# Tuning a nanobody against TonB, candidate by candidate

The starting design is a 115-residue nanobody (VHH) modelled against the energy transducer TonB from Mesorhizobium.

Target sequence: MADEKRGTADGEDRSAQAASKGKRQKEAGTAAEDNYRGDVFRKLGSVNRTLPPSLQLAARNNAVVTFVIGRKGNINELRILETSGSAAFDQAALGIVRKAAPFPPIPPQAANANLEFETEIGPF

Starting nanobody: EVQLVESGGGLVQAGESLRLSCAASGSTYNIDIMGWYRQPPGKQREGVAAIDSEDDPYYAESVKGRFAISKANAKNTVYLQMNSLRPEDTAVYYCKVLAGYNSYWGQGTQVTVSS

Here is the predicted structure of the unmutated complex.
């Protein structure tokens, strides 16, 4: 199962305010970026992430995959940040992120033209 | 939501056998894969065996030829027959079920193999 439950998208808040890091960033670019990040994780959650049982049994940990999405929704960088302990599993985890591509384009209102993401893939 | 209950653990001597059971209940409509993981003392949890919806079994290399996984679909129950047990098989054994896109875990049953 995907690890979206780790709350990358959580900013449980009132009008986007978290208590300690709540800056008054009313910037439309920041809001657009936050919305976009949600869209990316929804797209990741929509692909079939079931890996063969033999690969699942080989993993000792979840893999953590990091990737960078460019303005047009293309993947500019994709790599294993934390290994599962199995090279075969790690390669399959990279494949899951590739399967979700292309992602939606980054909206023009977002301030950044390249956005970095992390996702956890694994049997745990 | 799926609930899992393991049973069958215990203390045995090397060379003996044990049979673990795991009964799944709740929303069991879309169970795709059932399996067993184990956590040896002081080590990370590791995969042991799995059985898919086609009843094809899969095993970690360390248990091939000694362990056998099977299931009773009408009872949503998966079994692990563990033969020729060795001290290194000592671990808490966990049942795992993949249903839809969600993984569910049992609370574990202790297996201790003395030399």
């Amino acid at each position: 199962m995907a690890d979206e439950k780790r709350g990358t998208a959580d900013g449980e808040d009132r009008s986007a305010q978290a208590a300690s890091k709540g800056k008054r960033q009313k910037e439309a670019g920041t809001a657009a970026e936050d919305n976009y990040r949600g869209d990316v994780f929804r797209k990741l959650g929509s692909v079939n992430r079931t890996l063969p049982p033999s690969l699942q049994l080989a993993a000792r940990n979840n893999a953590v995959v990091t990737f960078v999405i460019g303005r047009k929704g293309n993947i500019n960088e994709l790599r294993i940040l934390e290994t599962s302990g199995s090279a075969a599993f790690d390669q399959a985890a990279l494949g899951i992120v590739r399967k979700a591509a292309p992602f939606p384009p980054i909206p023009p209102q977002a301030a950044n033209a390249n956005l970095e993401f992390e996702t956890e893939i694994g049997p745990f | 939501e799926v609930q899992l209950v393991e049973s069958g653990g215990g203390l045995v001597q090397a060379g003996e056998s044990l049979r673990l059971s795991c009964a799944a209940s709740g929303s069991t409509y879309n169970i795709d894969i059932m399996g067993w993981y184990r956590q040896p003392p002081g080590k990370q949890r590791e995969g042991v065996a799995a059985i898919d919806s086609e009843d094809d079994p899969y095993y970690a290399e360390s248990v091939k030829g000694r362990f056998a996984i099977s299931k009773a679909n009408a009872k949503n129950t998966v079994y692990l027959q563990m033969n020729s047990l060795r001290p290194e098989d000592t671990a808490v054994y966990y049942c795992k079920v993949l249903a839809g896109y969600n993984s569910y875990w049992g609370q574990g049953t202790q297996v201790t193999v003395s030399s």

Residues are numbered sequentially along each chain, not by an antibody scheme. Every structure and outcome here comes from computer prediction, with nothing measured in the lab.

The nanobody sits against TonB with both its loops and its framework. I33 in CDR1 and A50 and Y58 in CDR2 meet a helical stretch of the target carrying P53, S54 and L57. Framework residues Y37, R45 and W105 gather around the target's final residue, F124, with Y37 also reaching L57 and P123. K96 in CDR3 hydrogen-bonds to the target's Q56 and to the backbone of P123. The framework adds a hydrogen bond from Q44 to the target's N61 and a salt bridge from E46 to its R60.

All mutations are in the nanobody. Each candidate is built on, and compared with, the best design so far, which we call the incumbent.

## 1. Y58L

Y58L is expected to reduce affinity sharply. In the starting design, this CDR2 tyrosine rests against the target's P53 and S54. With leucine there, no reliable binding pose emerges. Aromatic rings stack well on proline, and a shorter, branched side chain probably cannot supply the same flat surface. Y58 stays.

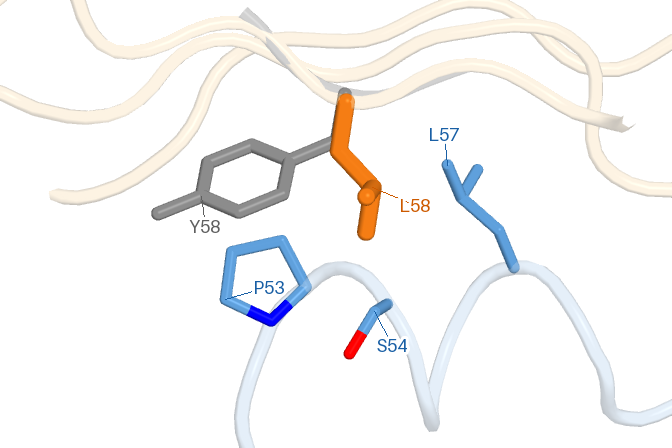
Y58L laid onto the earlier design's pose near P53, S54 and L57, with the old side chain in gray, the new one in orange and target residues in blue. Only one of the repeated predictions is pictured each time, with dashes for its possible hydrogen bonds; some don't hold up in repeat predictions, and the text doesn't count them.

## 2. L98Q

The L98Q candidate is expected to be a stronger binder. Leucine at this CDR3 position only grazes the target's T50 and Q56, whereas glutamine forms a hydrogen bond with Q56. An amide plausibly suits these polar neighbors better than a hydrocarbon with little to rest on. This candidate becomes the incumbent.

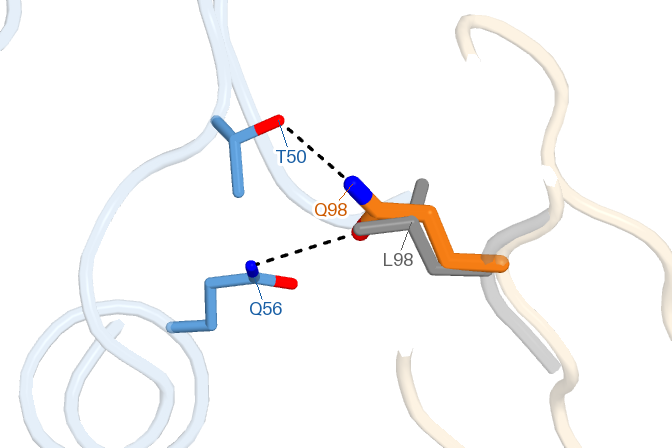
L98Q beside the target's T50 and Q56.

## 3. Y58L and Y59F

Together, Y58L and Y59F are predicted to be very harmful. In the incumbent, Y58 lies against the target's P53, while its neighbor Y59 just brushes L57. The double mutant cannot be placed on the target with confidence. Y58L did the same alone, so this result says little about phenylalanine at 59. Neither mutation is kept.

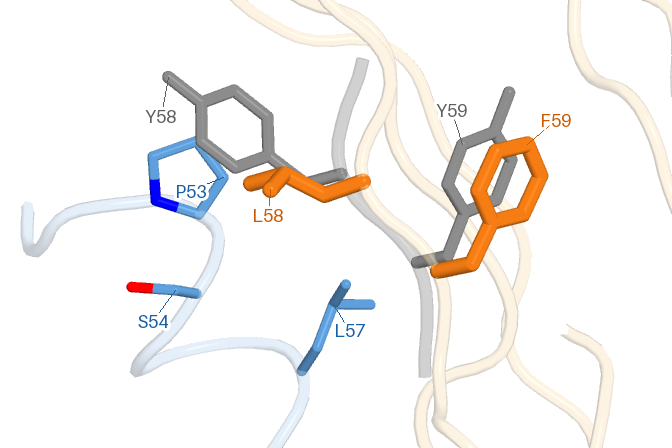
Y58L and Y59F with the target's P53, S54 and L57.

## 4. Q98A and Y101F

Pairing Q98A with Y101F, both in CDR3, is expected to reduce affinity. Alanine gives up the hydrogen bond to the target's Q56 and finds no lasting contact in its place. At 101, tyrosine skims the target's G45 and S46, while phenylalanine settles against R49. The lost bond may outweigh the new contact, but the effects of the two mutations cannot be separated. The incumbent stands.

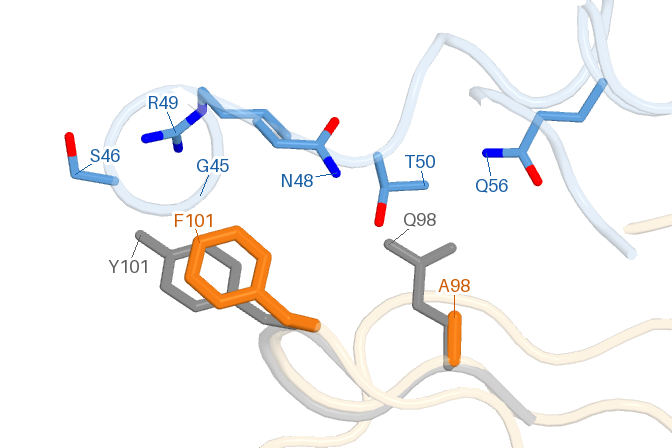
Q98A and Y101F among target residues including G45, S46, R49 and Q56.

## 5. Y58F

Y58F is predicted to be harmless. Phenylalanine sits against the target's P53 just as tyrosine does. Set beside the leucine result, this suggests that the ring is what matters at 58 and that the hydroxyl is dispensable. With no gain on offer, the incumbent keeps its tyrosine.

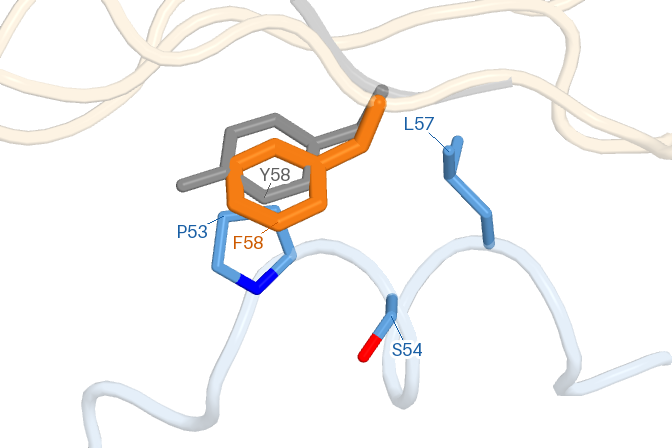
Y58F near the target's P53, S54 and L57.

## 6. Y59L

Y59L leaves predicted affinity essentially unchanged. Tyrosine and leucine both make only glancing contact with the target's L57. The very substitution that is so costly one position earlier is tolerated here, presumably because residue 59 lies at the margin of the interface. It is not carried forward.

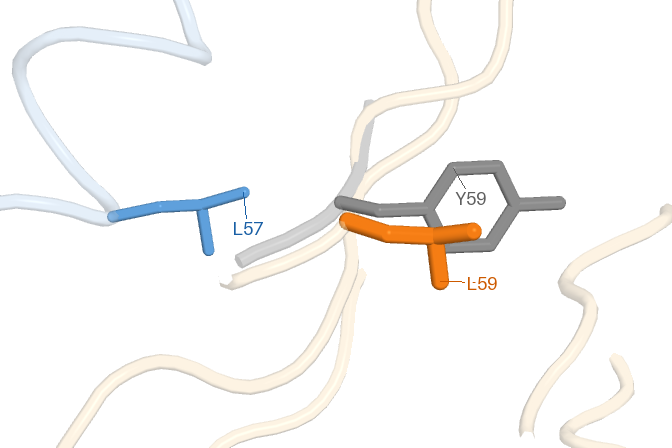
Y59L next to the target's L57.

## 7. A50G

With A50G, the nanobody is expected to be a much weaker binder. The methyl group of this CDR2 alanine nestles against the target's L57, and without it the model finds no convincing pose. Glycine may leave a gap in the hydrophobic contact, and its flexibility may also loosen the local backbone. Even a very small side chain can matter, and A50 remains.

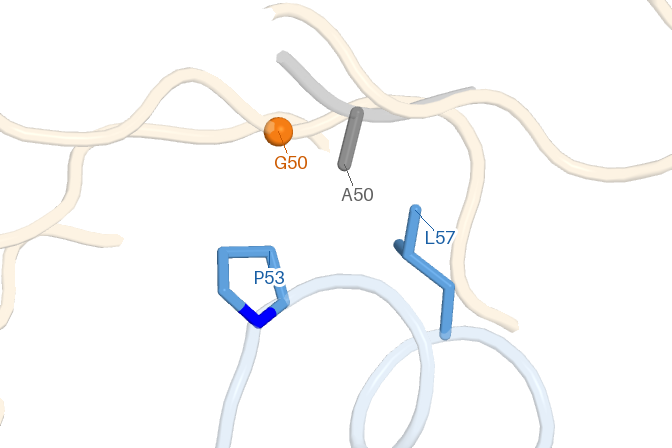
A50G with the target's P53 and L57.

## 8. I33V

The CDR1 mutation I33V is predicted to be neutral. Valine is one carbon smaller than isoleucine but still reaches the target's P53, so either branched hydrophobic residue seems adequate. Elsewhere, the nanobody's Q98 loses its hydrogen bond to Q56 at no evident cost, a hint that this bond is not essential. The incumbent is unchanged.

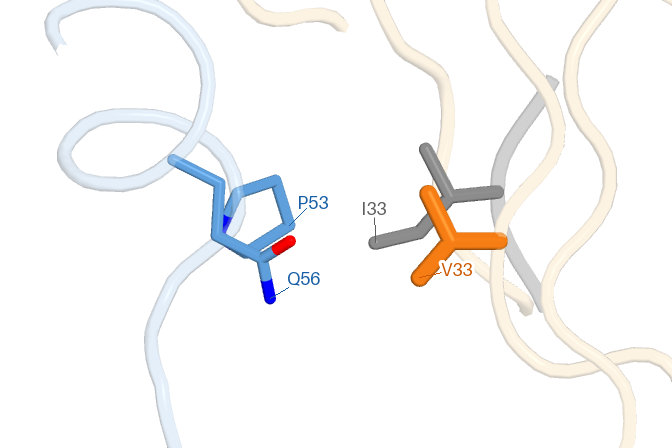
I33V near the target's P53 and Q56.

## 9. K96E

K96E reverses a charge in CDR3, yet is expected to have little effect on affinity. Lysine hydrogen-bonds to the target's Q56 and to the backbone of P123, and it also leans on that proline. Glutamate retains only a faint touch of P123. Meanwhile, the nanobody's W105 picks up a hydrogen bond to the P123 backbone, which may compensate. Lysine is retained, though it appears replaceable.

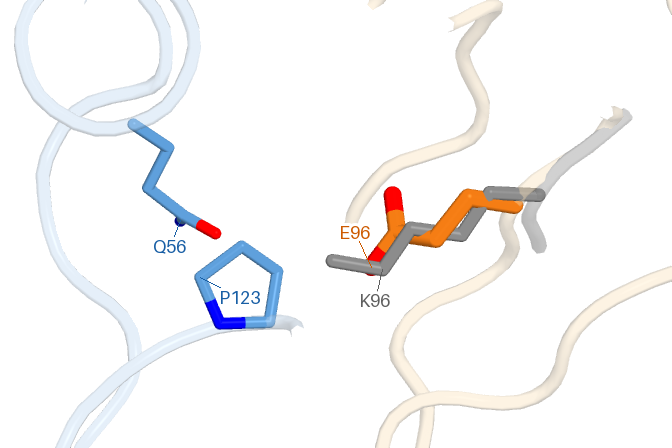
K96E with the target's Q56 and P123.

## 10. Y101L

Y101L is expected to enhance affinity. Where tyrosine only skims the target's G45 and S46, leucine tucks against L44, G45 and N48 on the helix. Glycine has no side chain, so G45 probably leaves a shallow hollow that leucine can fill while meeting the hydrophobic L44.

Other contacts change too. The nanobody's D32 now lies against the target's R49 and forms a salt bridge with it, and the backbone of G100 hydrogen-bonds to N48. Both K96 and Q98 lose their hydrogen bonds to Q56, apparently a worthwhile trade. This is the new incumbent, carrying L98Q and Y101L.

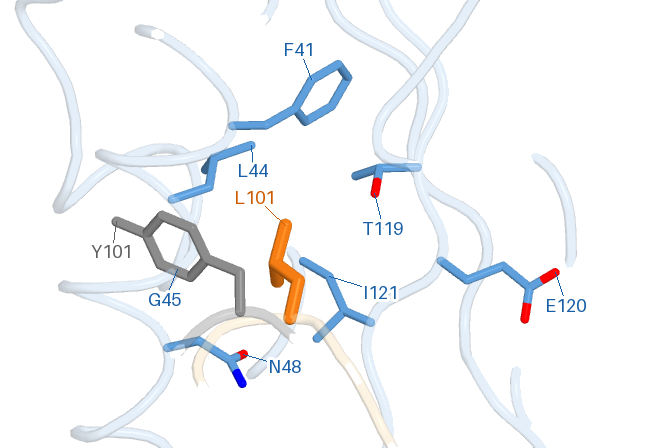
Y101L, with the old binder laid onto the new pose, among target residues including F41, L44, G45 and N48.

## 11. L101S

L101S is predicted to be harmful. Serine holds no steady contact where leucine met the target's L44, G45 and N48, and the pose shifts. The nanobody's D32 parts from R49, and Y37 comes away from P123. K96 and Q98 regain their bonds to Q56, but that does not make up the difference. Serine is probably too small and polar to anchor the loop, so leucine stays.

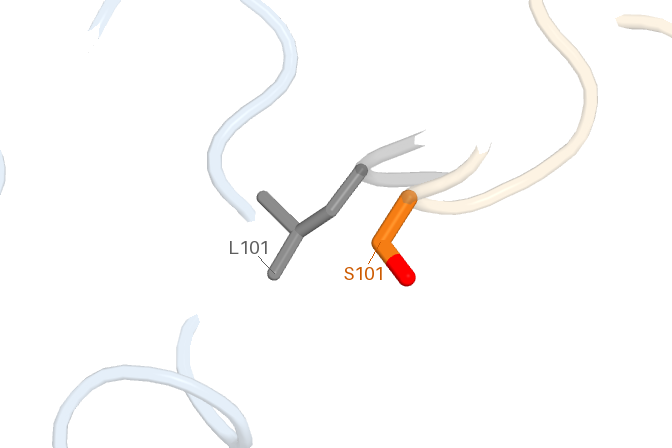
L101S, with the old binder laid onto the new pose and no target residue close enough to draw.

## 12. D32P and L101Y

The candidate with D32P and L101Y is expected to be a weaker binder. Proline at 32 in CDR1 loses both the salt bridge and the close contact with the target's R49. Tyrosine at 101 again only grazes the helix, around G45, S46 and V47.

The nanobody moves, giving up the hydrogen bonds from G100 to the target's N48 and from S103 to the P123 backbone. In exchange, I33 meets T50 and K96 bonds to Q56. Since leucine already outperformed tyrosine at 101, the reversal could explain the decline, leaving proline's share unknown. Both mutations are dropped.

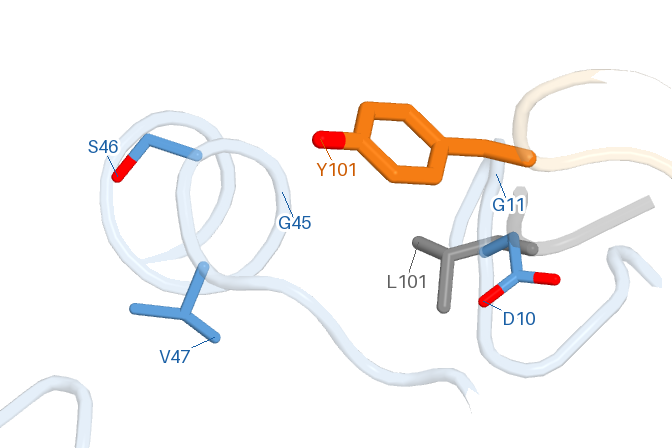
L101Y near the target's G45, S46 and V47, with the old binder laid onto the new pose.

## 13. Y58F and L101D

Combining Y58F with L101D is expected to reduce affinity. Phenylalanine preserves the contacts with the target's P53 and S54, but aspartate finds no stable partner. The nanobody's D32 loses R49, and G100 loses its bond to N48. Contact between its E46 and the target's R60 returns, as do the bonds from K96 and Q98 to Q56.

Y58F was neutral alone in an earlier incumbent, which makes aspartate the likely cause. A charged group is a poor match for the partly hydrophobic patch that leucine covers. The incumbent holds.

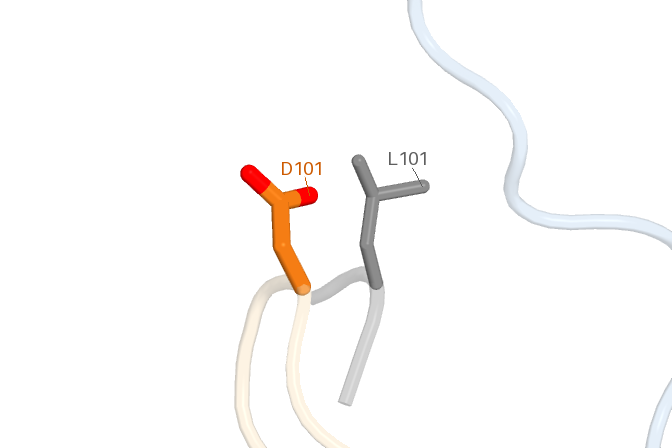
L101D, with the old binder laid onto the new pose and no target residue near enough to be shown.

## 14. M34T

M34T is predicted to be harmless. Neither methionine nor threonine at this CDR1 position makes lasting contact with the target. Residue 34 typically points into a nanobody's core, so a neutral result at the interface says little about the stability of the fold. Methionine is kept.

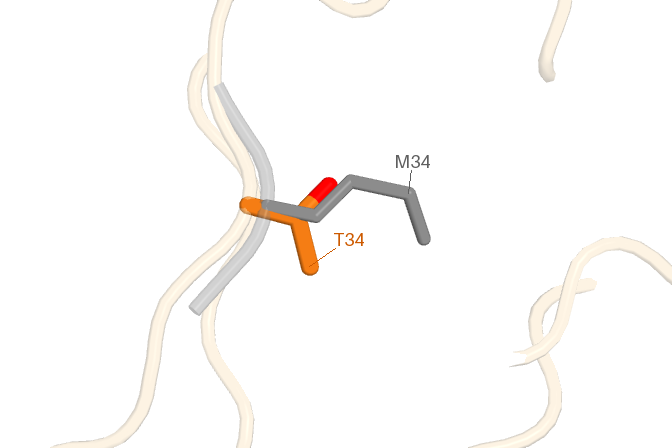
M34T, with no target residue close enough to draw.

## 15. D32Y and D52S

Predicted affinity stays about level with D32Y and D52S. Tyrosine at 32 gives up the salt bridge to the target's R49, but it lies against both N48 and R49 and hydrogen-bonds to N48. In CDR2, serine at 52 loses the slight contact that aspartate had with P53. An aromatic ring alongside arginine may be a fair substitute for a charge pair, although neither mutation is tested alone. The pair is not adopted.

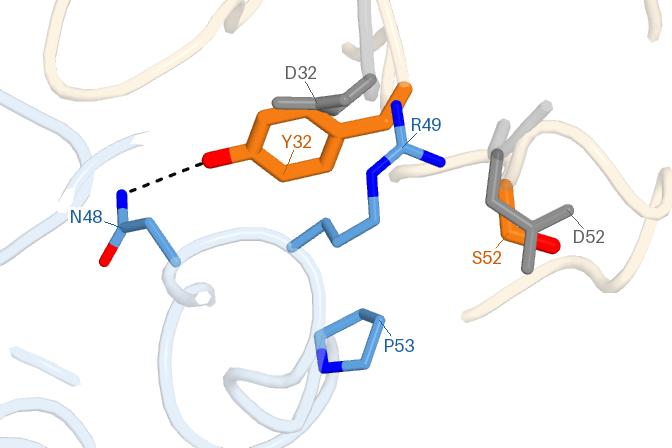
D32Y and D52S with the target's N48, R49 and P53.

## 16. A99S and N102L

A99S and N102L, both in CDR3, are together predicted to be helpful. Residue 99 has no steady contact with the target as either alanine or serine. At 102, asparagine is likewise unengaged, but leucine reaches the target's F41, extending the hydrophobic contact along the helix beside L101. That makes N102L the more plausible source of the gain, though serine could contribute by shaping the loop. Both mutations enter the new incumbent.

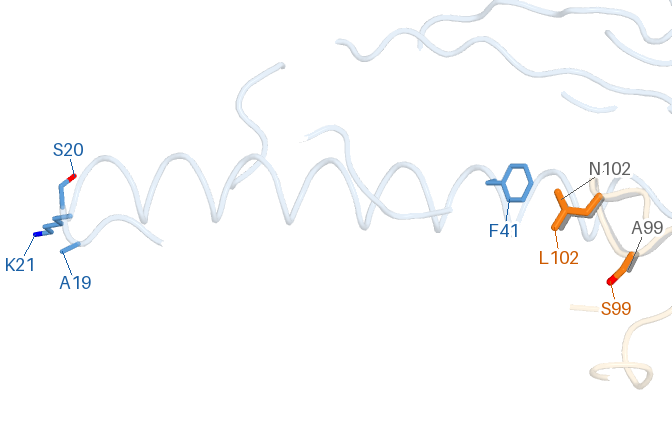
A99S and N102L with the target's A19, S20, K21 and F41.

## 17. L101W

L101W is expected to give a far weaker binder. The incumbent's leucine fits against the target's F41, L44, G45 and N48. Tryptophan leaves that site and merely brushes A9 and D10 as the pose shifts. The nanobody also loses the contacts of D32 with R49 and L102 with F41, along with the bond from G100 to N48. Once again, K96 and Q98 bond to Q56 instead.

Tryptophan is probably too bulky for the site, which suggests that shape matters here as well as hydrophobicity. L101 remains.

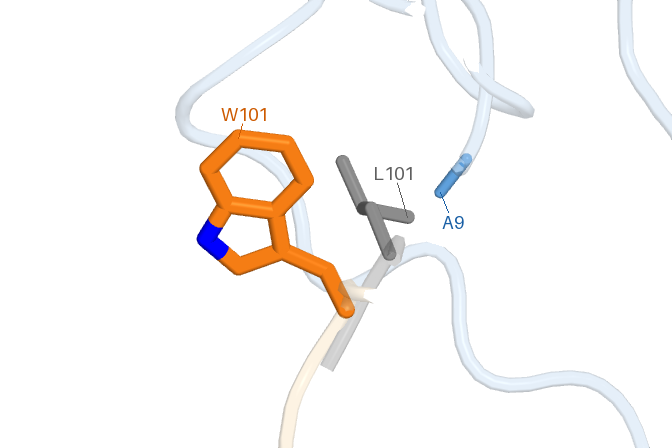
L101W near the target's A9, with the old binder laid onto the new pose.

## 18. A50G and L101V

A50G combined with L101V is predicted to be severely harmful. The mutations remove the methyl group that meets the target's L57 and shorten the side chain that covers F41, L44, G45 and N48. No dependable pose results. A50G alone was enough to do this earlier, so valine at 101 cannot be judged from this candidate. Neither is kept.

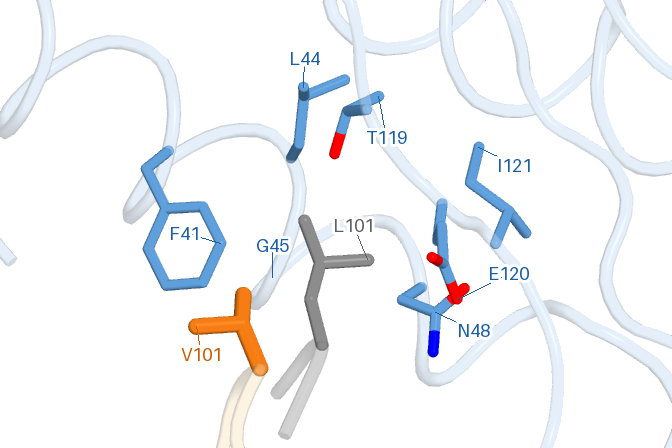
L101V laid onto the earlier design's pose, near target residues including F41, L44, G45 and N48.

## The final design

The best design overall is candidate 16, which carries L98Q, A99S, Y101L and N102L. Its interface is confidently modelled, and it is expected to be a much stronger binder than the starting nanobody.

Final sequence: EVQLVESGGGLVQAGESLRLSCAASGSTYNIDIMGWYRQPPGKQREGVAAIDSEDDPYYAESVKGRFAISKANAKNTVYLQMNSLRPEDTAVYYCKVQSGLLSYWGQGTQVTVSS

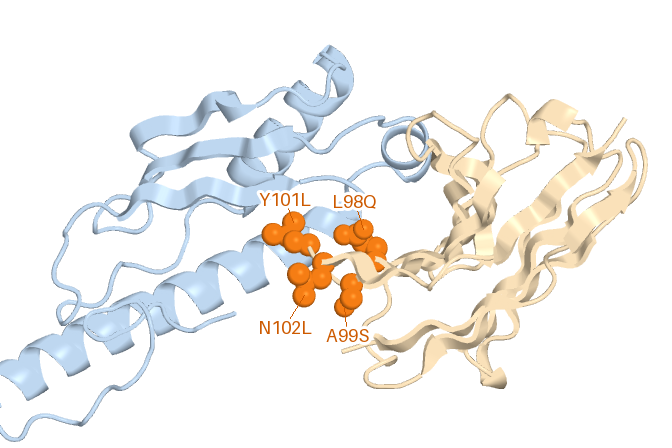
The whole final complex, with the target in pale blue, the nanobody in pale orange and the side chains that differ from the start as orange spheres.

## What TonB wants from a binder

The predictions favor a CDR3 that lays medium-sized hydrophobic side chains along the target's helix from F41 to N48. Leucine at 101 is the best supported choice, and leucine at 102 probably adds to it by reaching F41. Around them, the backbone of G100 bonds to the target's N48 and D32 pairs with R49, although tyrosine at 32 may serve as well.

At the target's P53 and L57, the predictions favor an aromatic ring at nanobody position 58, alanine at 50, and isoleucine or valine at 33. The target's P123 and F124 are held by Y37, R45, K96, S103 and W105. Of these, only K96 was varied, and it tolerates glutamate.

Hydrogen bonds to the target's Q56 look optional. Glutamine at 98 is predicted to help when introduced, but its bond is absent from the final design and reappears in several candidates expected to bind more weakly.

The changes the predictions disfavor most are leucine at 58, glycine at 50 and tryptophan at 101. Serine, tyrosine and probably aspartate at 101 are also worth avoiding, as none keeps leucine's close fit against the helix.